# Substitutions in a minibinder against a DUF2947 family protein

A loop tyrosine, following a proline, a serine and an aspartate, marked the site on the target, a DUF2947 family protein from Ruminococcus sp. None of the binders described here was made or assayed; their structures and binding effects were all computed.

Target sequence: MEIKDFSYGCRFTDEDFALFSEKQLSKMKLLSKEETSGIWYSYCDNEILPLSYFIKDIIAHKLPVLSNDCGWGDEEAERATKNLLETEMRDYIEGYINVCYDDENALKVSTRLFCDKWSDFCYPSDYLIIDLGDRALLYYEDTIYYLDKIENI

Starting binder, 85 residues: MSSRRGPGRRLTKEELEEYRGLRHKLVDLLVKKLYREGDFDEEEYEETKREFYELADRLGLDPQLASLKRYVERVEKANAEAEAQ

This is the structural model for those sequences.
């Protein structure tokens, strides 16, 4: 499946959102539904992040916060969030991460590309899991939380 | 793919706050609806859903709602099956 066929593909291929270069697009791949589902359910007990009782309870009371105001749409705030993500993801910066929009739709993305362009991946409407491999970040309501696998909680 | 043009990155802080507020309200109502919590109000849910989709459309964010719309449909289907079947 091509990026243009992805539910959110216009974010990267349409000049009204963002036009990623061929080089940038080559650093992104769609995951299969099976790959995405395997990742998603290692962190979340429901196909819908906002409706996951496990995730909602943890967010309300327990998950450490990386950022509580990502500042989507504000250039200076977005740059601050970029710097925060670069620091947090420094151990993964030469590799790839998985940006999971739901239990069926995810992108494998160069870590550096994600940090540089996070606001093109994470829109205000998104509730998503950013899988680092051994742990994740949770983007929820313009806030980024630290998220661990269900088996480790 | 031909998608509706969105404002993308240019929403004002006030627009973002209004959008997030309605989204939060809708999500809370979806949770109450899914788990059949006792203070769930069906009329409030339908009105909030309508207001949210109208706001998202005005802000050009409708193409960005695929996952949420899918989950709204799943919650409504699950409730309809539990009540009618």
């Amino acid at each position: 499946m091509e990026i243009k066929d992805f539910s959110y593909g216009c974010r990267f291929t349409d000049e009204d959102f963002a036009l990623f270069s061929e080089k940038q697009l080559s650093k992104m791949k769609l995951l299969s539904k099976e790959e995405t589902s395997g990742i998603w359910y290692s962190y979340c007990d429901n196909e819908i992040l906002p409706l996951s009782y496990f995730i909602k309870d943890i967010i309300a009371h327990k998950l450490p916060v990386l950022s509580n105001d990502c500042g989507w749409g504000d250039e200076e705030a977005e740059r601050a969030t970029k710097n925060l993500l670069e620091t947090e993801m420094r151990d993964y910066i030469e590799g790839y991460i998985n940006v999971c929009y739901d239990d069926e739709n995810a992108l494998k993305v160069s870590t550096r590309l994600f940090c540089d362009k996070w606001s093109d991946f994470c829109y205000p409407s998104d509730y998503l899991i950013i899988d680092l491999g051994d742990r994740a970040l949770l983007y929820y309501e313009d806030t980024i939380y630290y998220l661990d696998k269900i088996e480790n909680i | 793919m031909s998608s509706r043009r969105g404002p993308g990155r240019r929403l004002t802080k006030e627009e973002l706050e209004e959008y997030r507020g309605l989204r939060h309200k809708l999500v809370d109502l979806l949770v109450k609806k899914l788990y059949r919590e006792g203070d769930f109000d069906e009329e409030e849910y339908e009105e909030t859903k309508r207001e949210f989709y109208e706001l998202a459309d005005r802000l050009g964010l409708d193409p960005q709602l695929a996952s949420l719309k899918r989950y709204v449909e799943r919650v409504e289907k699950a409730n309809a099956e539990a009540e009618a079947q």

That tyrosine, Y127, began hydrogen-bonded to R23 in binder helix 1. Along the same helix, L16 and Y19 rested on target P124 and S125, and R20 formed a salt bridge with target D142. From helix 3, R70 and R74 paired with the target's acidic run of D102, D103 and E104.

## 1. G8I, R20K, S67K

This triple mutant ranked about level with the starting design, which remained the running best. In helix 3, K67 traded serine's contacts with target Y8 and D102 for hydrogen bonds to the backbone of Y101 and Y127. Loop residue I8 settled against target W72 and Y123, while K20 lacked the salt bridge to D142. Gains and losses may have cancelled.

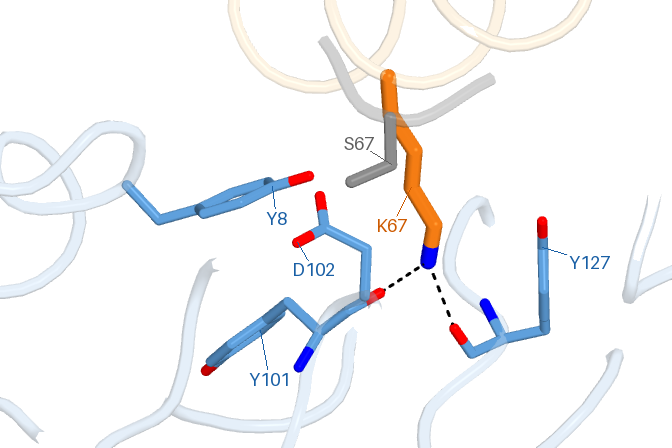
S67K, with the old side chain in gray, the new one in orange and target Y8, Y101, D102 and Y127 in blue. These views use one predicted model apiece and draw its polar contacts as dashes; a bond that most other predictions lack is treated as absent in the text.

## 2. L30E

Predicted affinity decreased with L30E in helix 1, and the substitution was dropped. The leucine had made no lasting target contact, and the mutant could not be placed reliably. A charge may be unwelcome at this position, though no contact showed why.

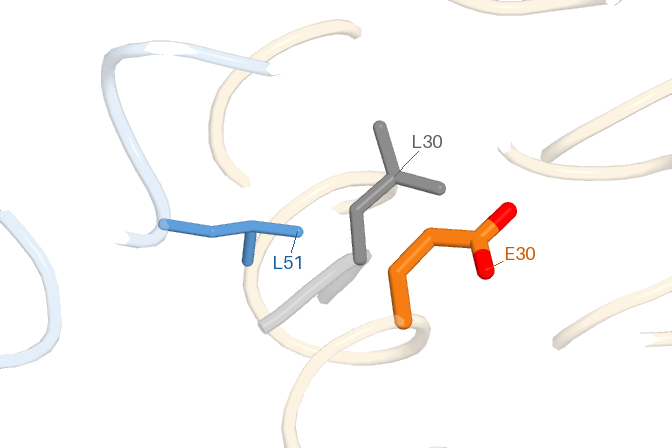
L30E beside target L51.

## 3. L68M

L68M in helix 3 ranked far higher and became the running best. Neither side chain touched the target consistently, but the binder shifted. Its L16 gained contact with target S125, V31 with L49 and P63 with S7, while losses included the salt bridge from R20 to target D142. The benefit was probably indirect, with flexible, unbranched methionine letting the helices settle differently.

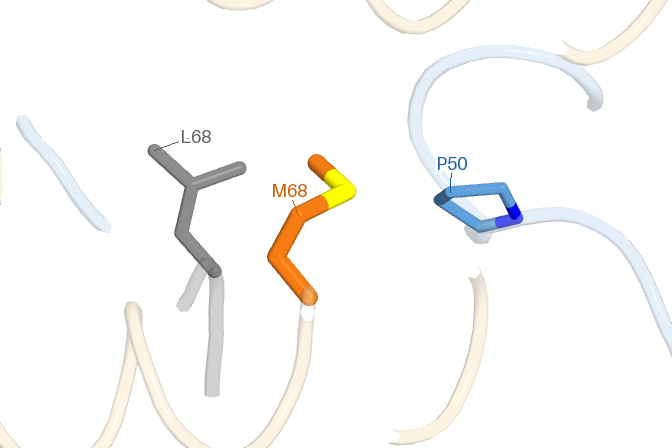
L68M with target P50.

## 4. G6L

The loop substitution G6L was predicted to destabilize the complex and was not kept. Glycine had grazed target F17, leucine only grazed D16, and binder Q64 gained a hydrogen bond to target S125. These contacts did not explain the decline; the loop may have needed glycine's backbone freedom.

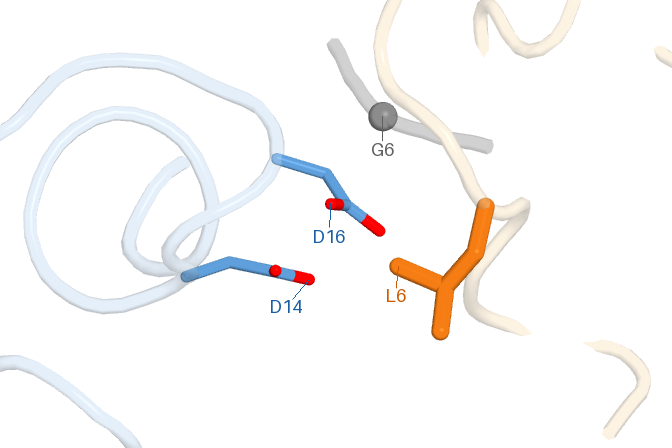
G6L near target D14 and D16, with the old binder superposed on the new pose.

## 5. L16K, V31A, P63A

Together, these substitutions sharply decreased predicted affinity. In helix 1, L16 had lain against target P124 and S125, whereas lysine only brushed P124. A31, in the same helix, kept target Y53 but lost L49, and A63 in helix 3 retained S7 and Y8. Poorer nonpolar packing was a plausible cause, but no single substitution could be blamed.

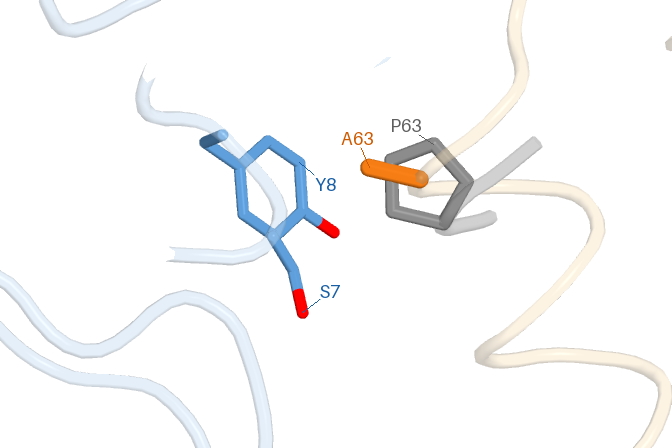
P63A with target S7 and Y8.

## 6. L16F, R20K, L34I

With these three helix 1 substitutions, the mutant ranked far below the running best. F16 contacted target P124 and E141 but left S125, and K20 lost arginine's hydrogen bond to the P124 backbone. L34 had covered target I48 and L49, while isoleucine, which branches closer to the backbone, scarcely reached I48. Preserving charge and hydrophobicity apparently did not preserve the fit.

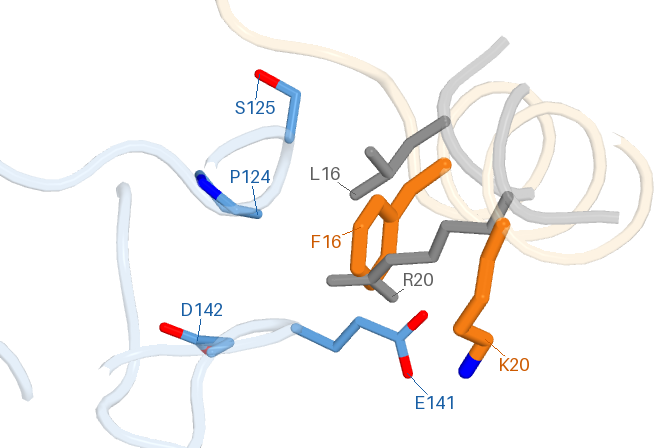
L16F and R20K among target P124, S125, E141 and D142.

## 7. L16I, L30G, R74T

This combination was predicted to destabilize the complex greatly, and no dependable binding geometry emerged. Binder R74 had bonded to the backbone of target E47, leaned on I48 and paired with D103, a reach that short, neutral threonine was unlikely to match. Glycine could also have loosened helix 1, and I16 could have disturbed the packing on target P124.

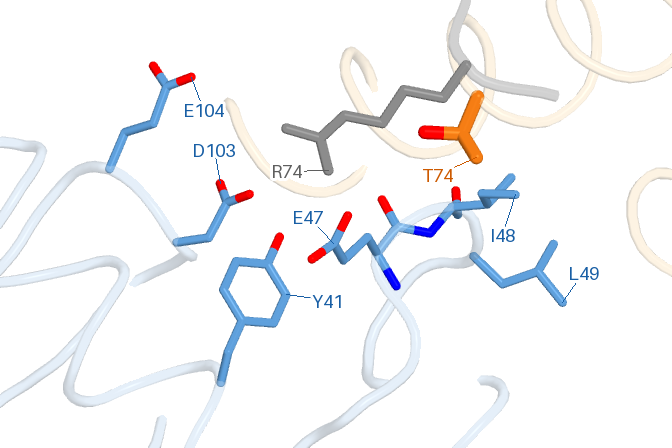
R74T near target E47, I48 and D103, with the mutant superposed on the earlier pose.

## 8. R4H, R70L, A78Y

A large decrease in predicted affinity followed these substitutions, and the binder's placement became uncertain. Loop residue R4 had lacked a regular partner, and A78 in helix 3 had only skimmed target I48. R70, however, had formed salt bridges with target D102, D103 and E104. Losing its charge seemed the likeliest cause, although R70L was not tried alone.

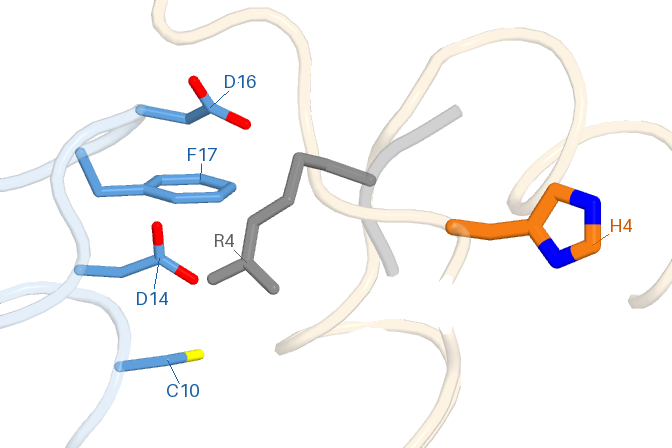
R4H with target C10, D14, D16 and F17.

## 9. P7R, G8R, P63E

Predicted affinity was essentially unchanged in this mutant, so the running best stood. The new loop arginines made little or no target contact. In a shifted pose, E63 formed a salt bridge with target R11, as did binder R10 with target E78, but L16 and Y19 lost their packing on the target's P124–S125 segment. The new charge pairs may only have offset that loss.

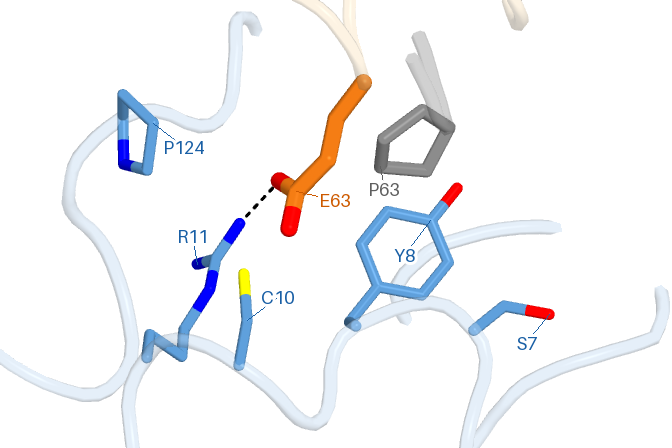
P63E near target S7, Y8 and R11.

## 10. R4K

R4K left the ranking about where it was and was not carried forward. Neither arginine nor lysine held on to the target from this loop position, consistent with a charge-preserving change outside the interface.

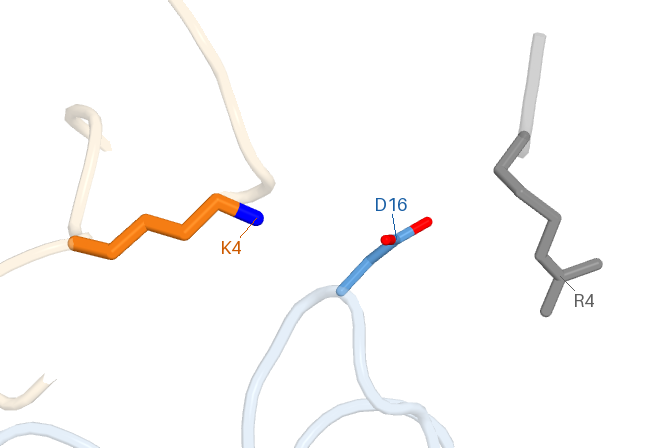
R4K and target D16, with the old binder overlaid on the new pose.

## 11. M68I

The M68I mutant ranked far lower. Position 68 still had no persistent target partner, but two contacts that had arrived with methionine disappeared: binder L16 with target S125, and V31 with L49. Methionine had now outranked both leucine and isoleucine, suggesting that an unbranched chain here helped to position the helices.

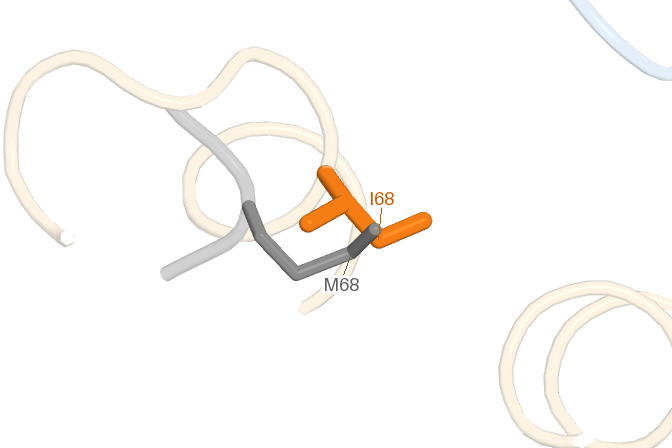
M68I, with the old binder overlaid on the new pose and no target residue near enough to draw.

## 12. R20E, L34M, V75S

These substitutions were predicted to destabilize the complex severely, leaving no trustworthy pose. R20E put a negative charge where arginine had lain against target E141, which could have caused repulsion. L34 and helix 3 residue V75 had both contacted target I48, so hydrophobic packing may have suffered too, especially with small, polar serine.

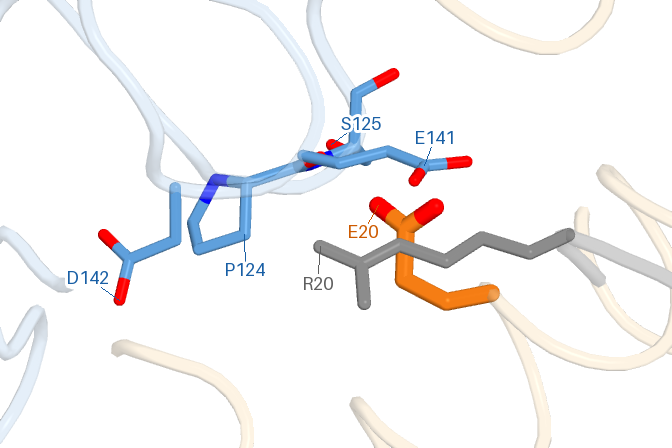
R20E with target P124, S125, E141 and D142.

## 13. R4K, R10M, Y19R

This mutant ranked lower than the running best. Loop residue M10 found target W72, and R19 exchanged tyrosine's packing on S125 for a salt bridge with D126. Meanwhile, binder L16 came away from target P124 and S125. Because R4K alone had been neutral, the cost probably came from R10M, Y19R or both.

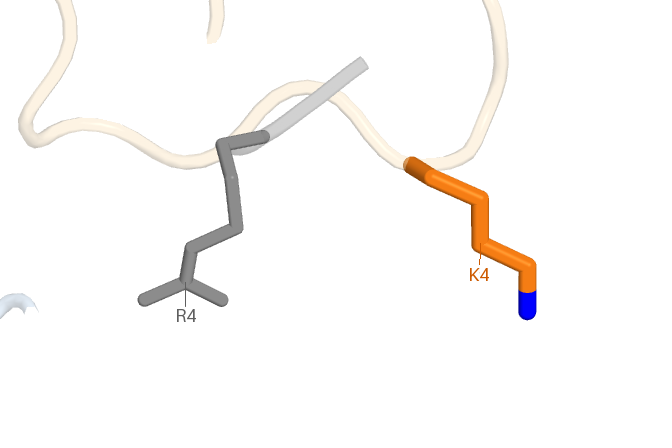
R4K, with the old binder aligned to the new pose and no target residue within drawing distance.

## 14. V31A, P63A, Y71H

Predicted affinity increased with this set, and all three substitutions joined L68M in the running best. In helix 3, Y71 had rested on target I48, L49 and P50; histidine kept the latter two and hydrogen-bonded to the I48 backbone. Both alanines retained their predecessors' contacts, and binder Y35 gained target L49.

The same alanines had appeared in mutant 5, so the contrast pointed to harm from L16K, help from Y71H, or both.

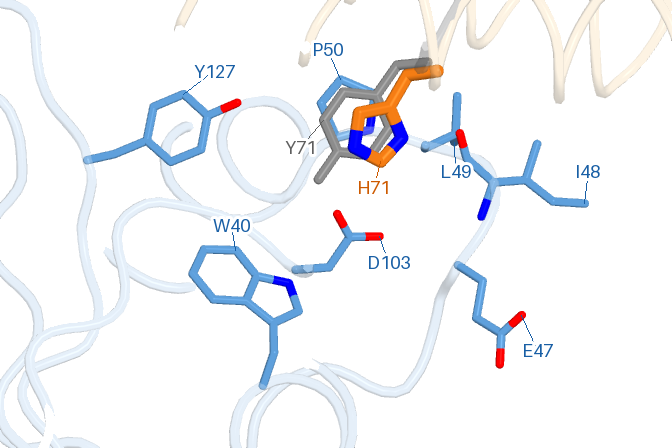
Y71H near target E47, I48, L49 and P50.

## 15. S67Y

S67Y in helix 3 ranked below the new running best and was discarded. Serine had touched target D102; tyrosine also reached P50 and Y127 and bonded to the L51 backbone. The added contacts did not account for the decline, though fitting in a rigid ring may have introduced strain.

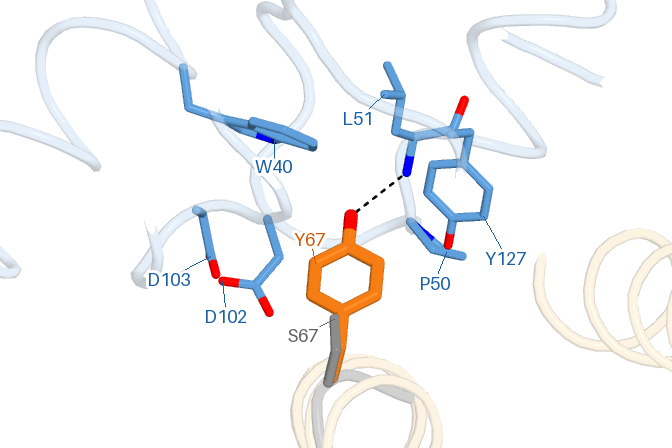
S67Y among target P50, L51, D102 and Y127.

## 16. R23K, A31F, L34I

Predicted affinity decreased steeply with these helix 1 substitutions. K23 lost arginine's hydrogen bond to the target S125 backbone and most of its contact with Y127. F31 met target K56 in place of Y53, and I34 lost L49. The binder shifted, taking V27 off target P50 and Y53. Extra bulk at position 31 might have displaced the helix, but the three effects could not be separated.

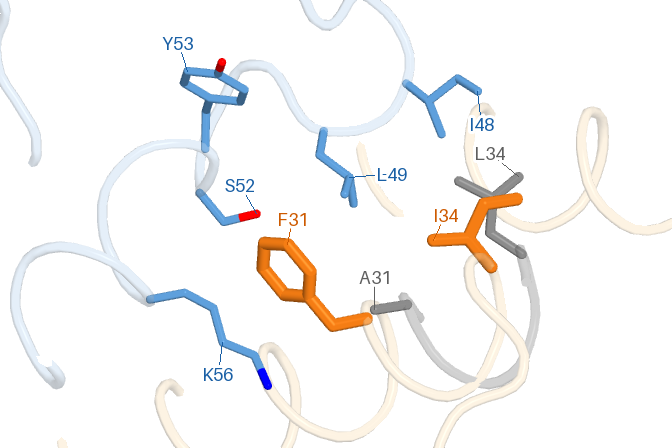
A31F and L34I with target I48, L49, S52, Y53 and K56.

## The final design and what the target wants

The best design was mutant 14, carrying V31A, P63A, L68M and Y71H. It ranked far higher than the start, and its interface was predicted with confidence.

Final sequence: MSSRRGPGRRLTKEELEEYRGLRHKLVDLLAKKLYREGDFDEEEYEETKREFYELADRLGLDAQLASMKRHVERVEKANAEAEAQ

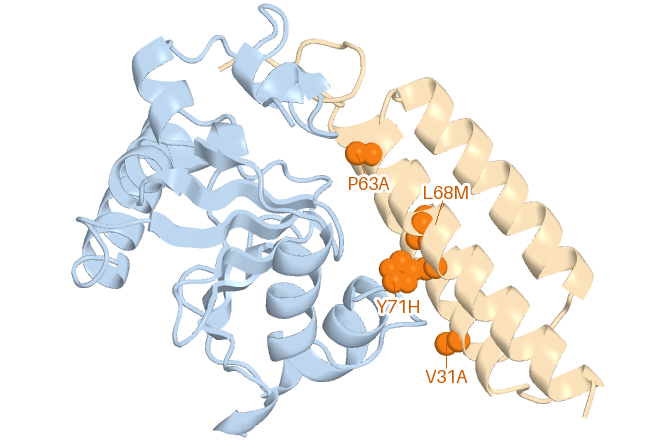
The final complex, with the target in pale blue, the binder in pale orange and side chains changed from the start as orange spheres.

On binder helix 1, the predictions favored leucine at 16 against target P124 and S125, and arginines at 20 and 23 to bond with that loop's backbone. Nonpolar V27, L30, A31 and L34, with Y35, covered the target's hydrophobic patch of I48, L49, P50 and Y53.

On helix 3, they favored arginines at 70 and 74 facing the acidic D102–E104 run, and serine over tyrosine at 67. Histidine at 71 offered a hydrogen bond to the target backbone, although its gain came only alongside the two alanines. The clearest single preference was methionine at 68, which made no steady target contact itself.

The predictions argued against glutamate at binder position 30, leucine at 6 and the branched residues tried at 68. Less directly, they disfavored combinations that replaced L16 or L34 or removed the positive charge at 20, 70 or 74.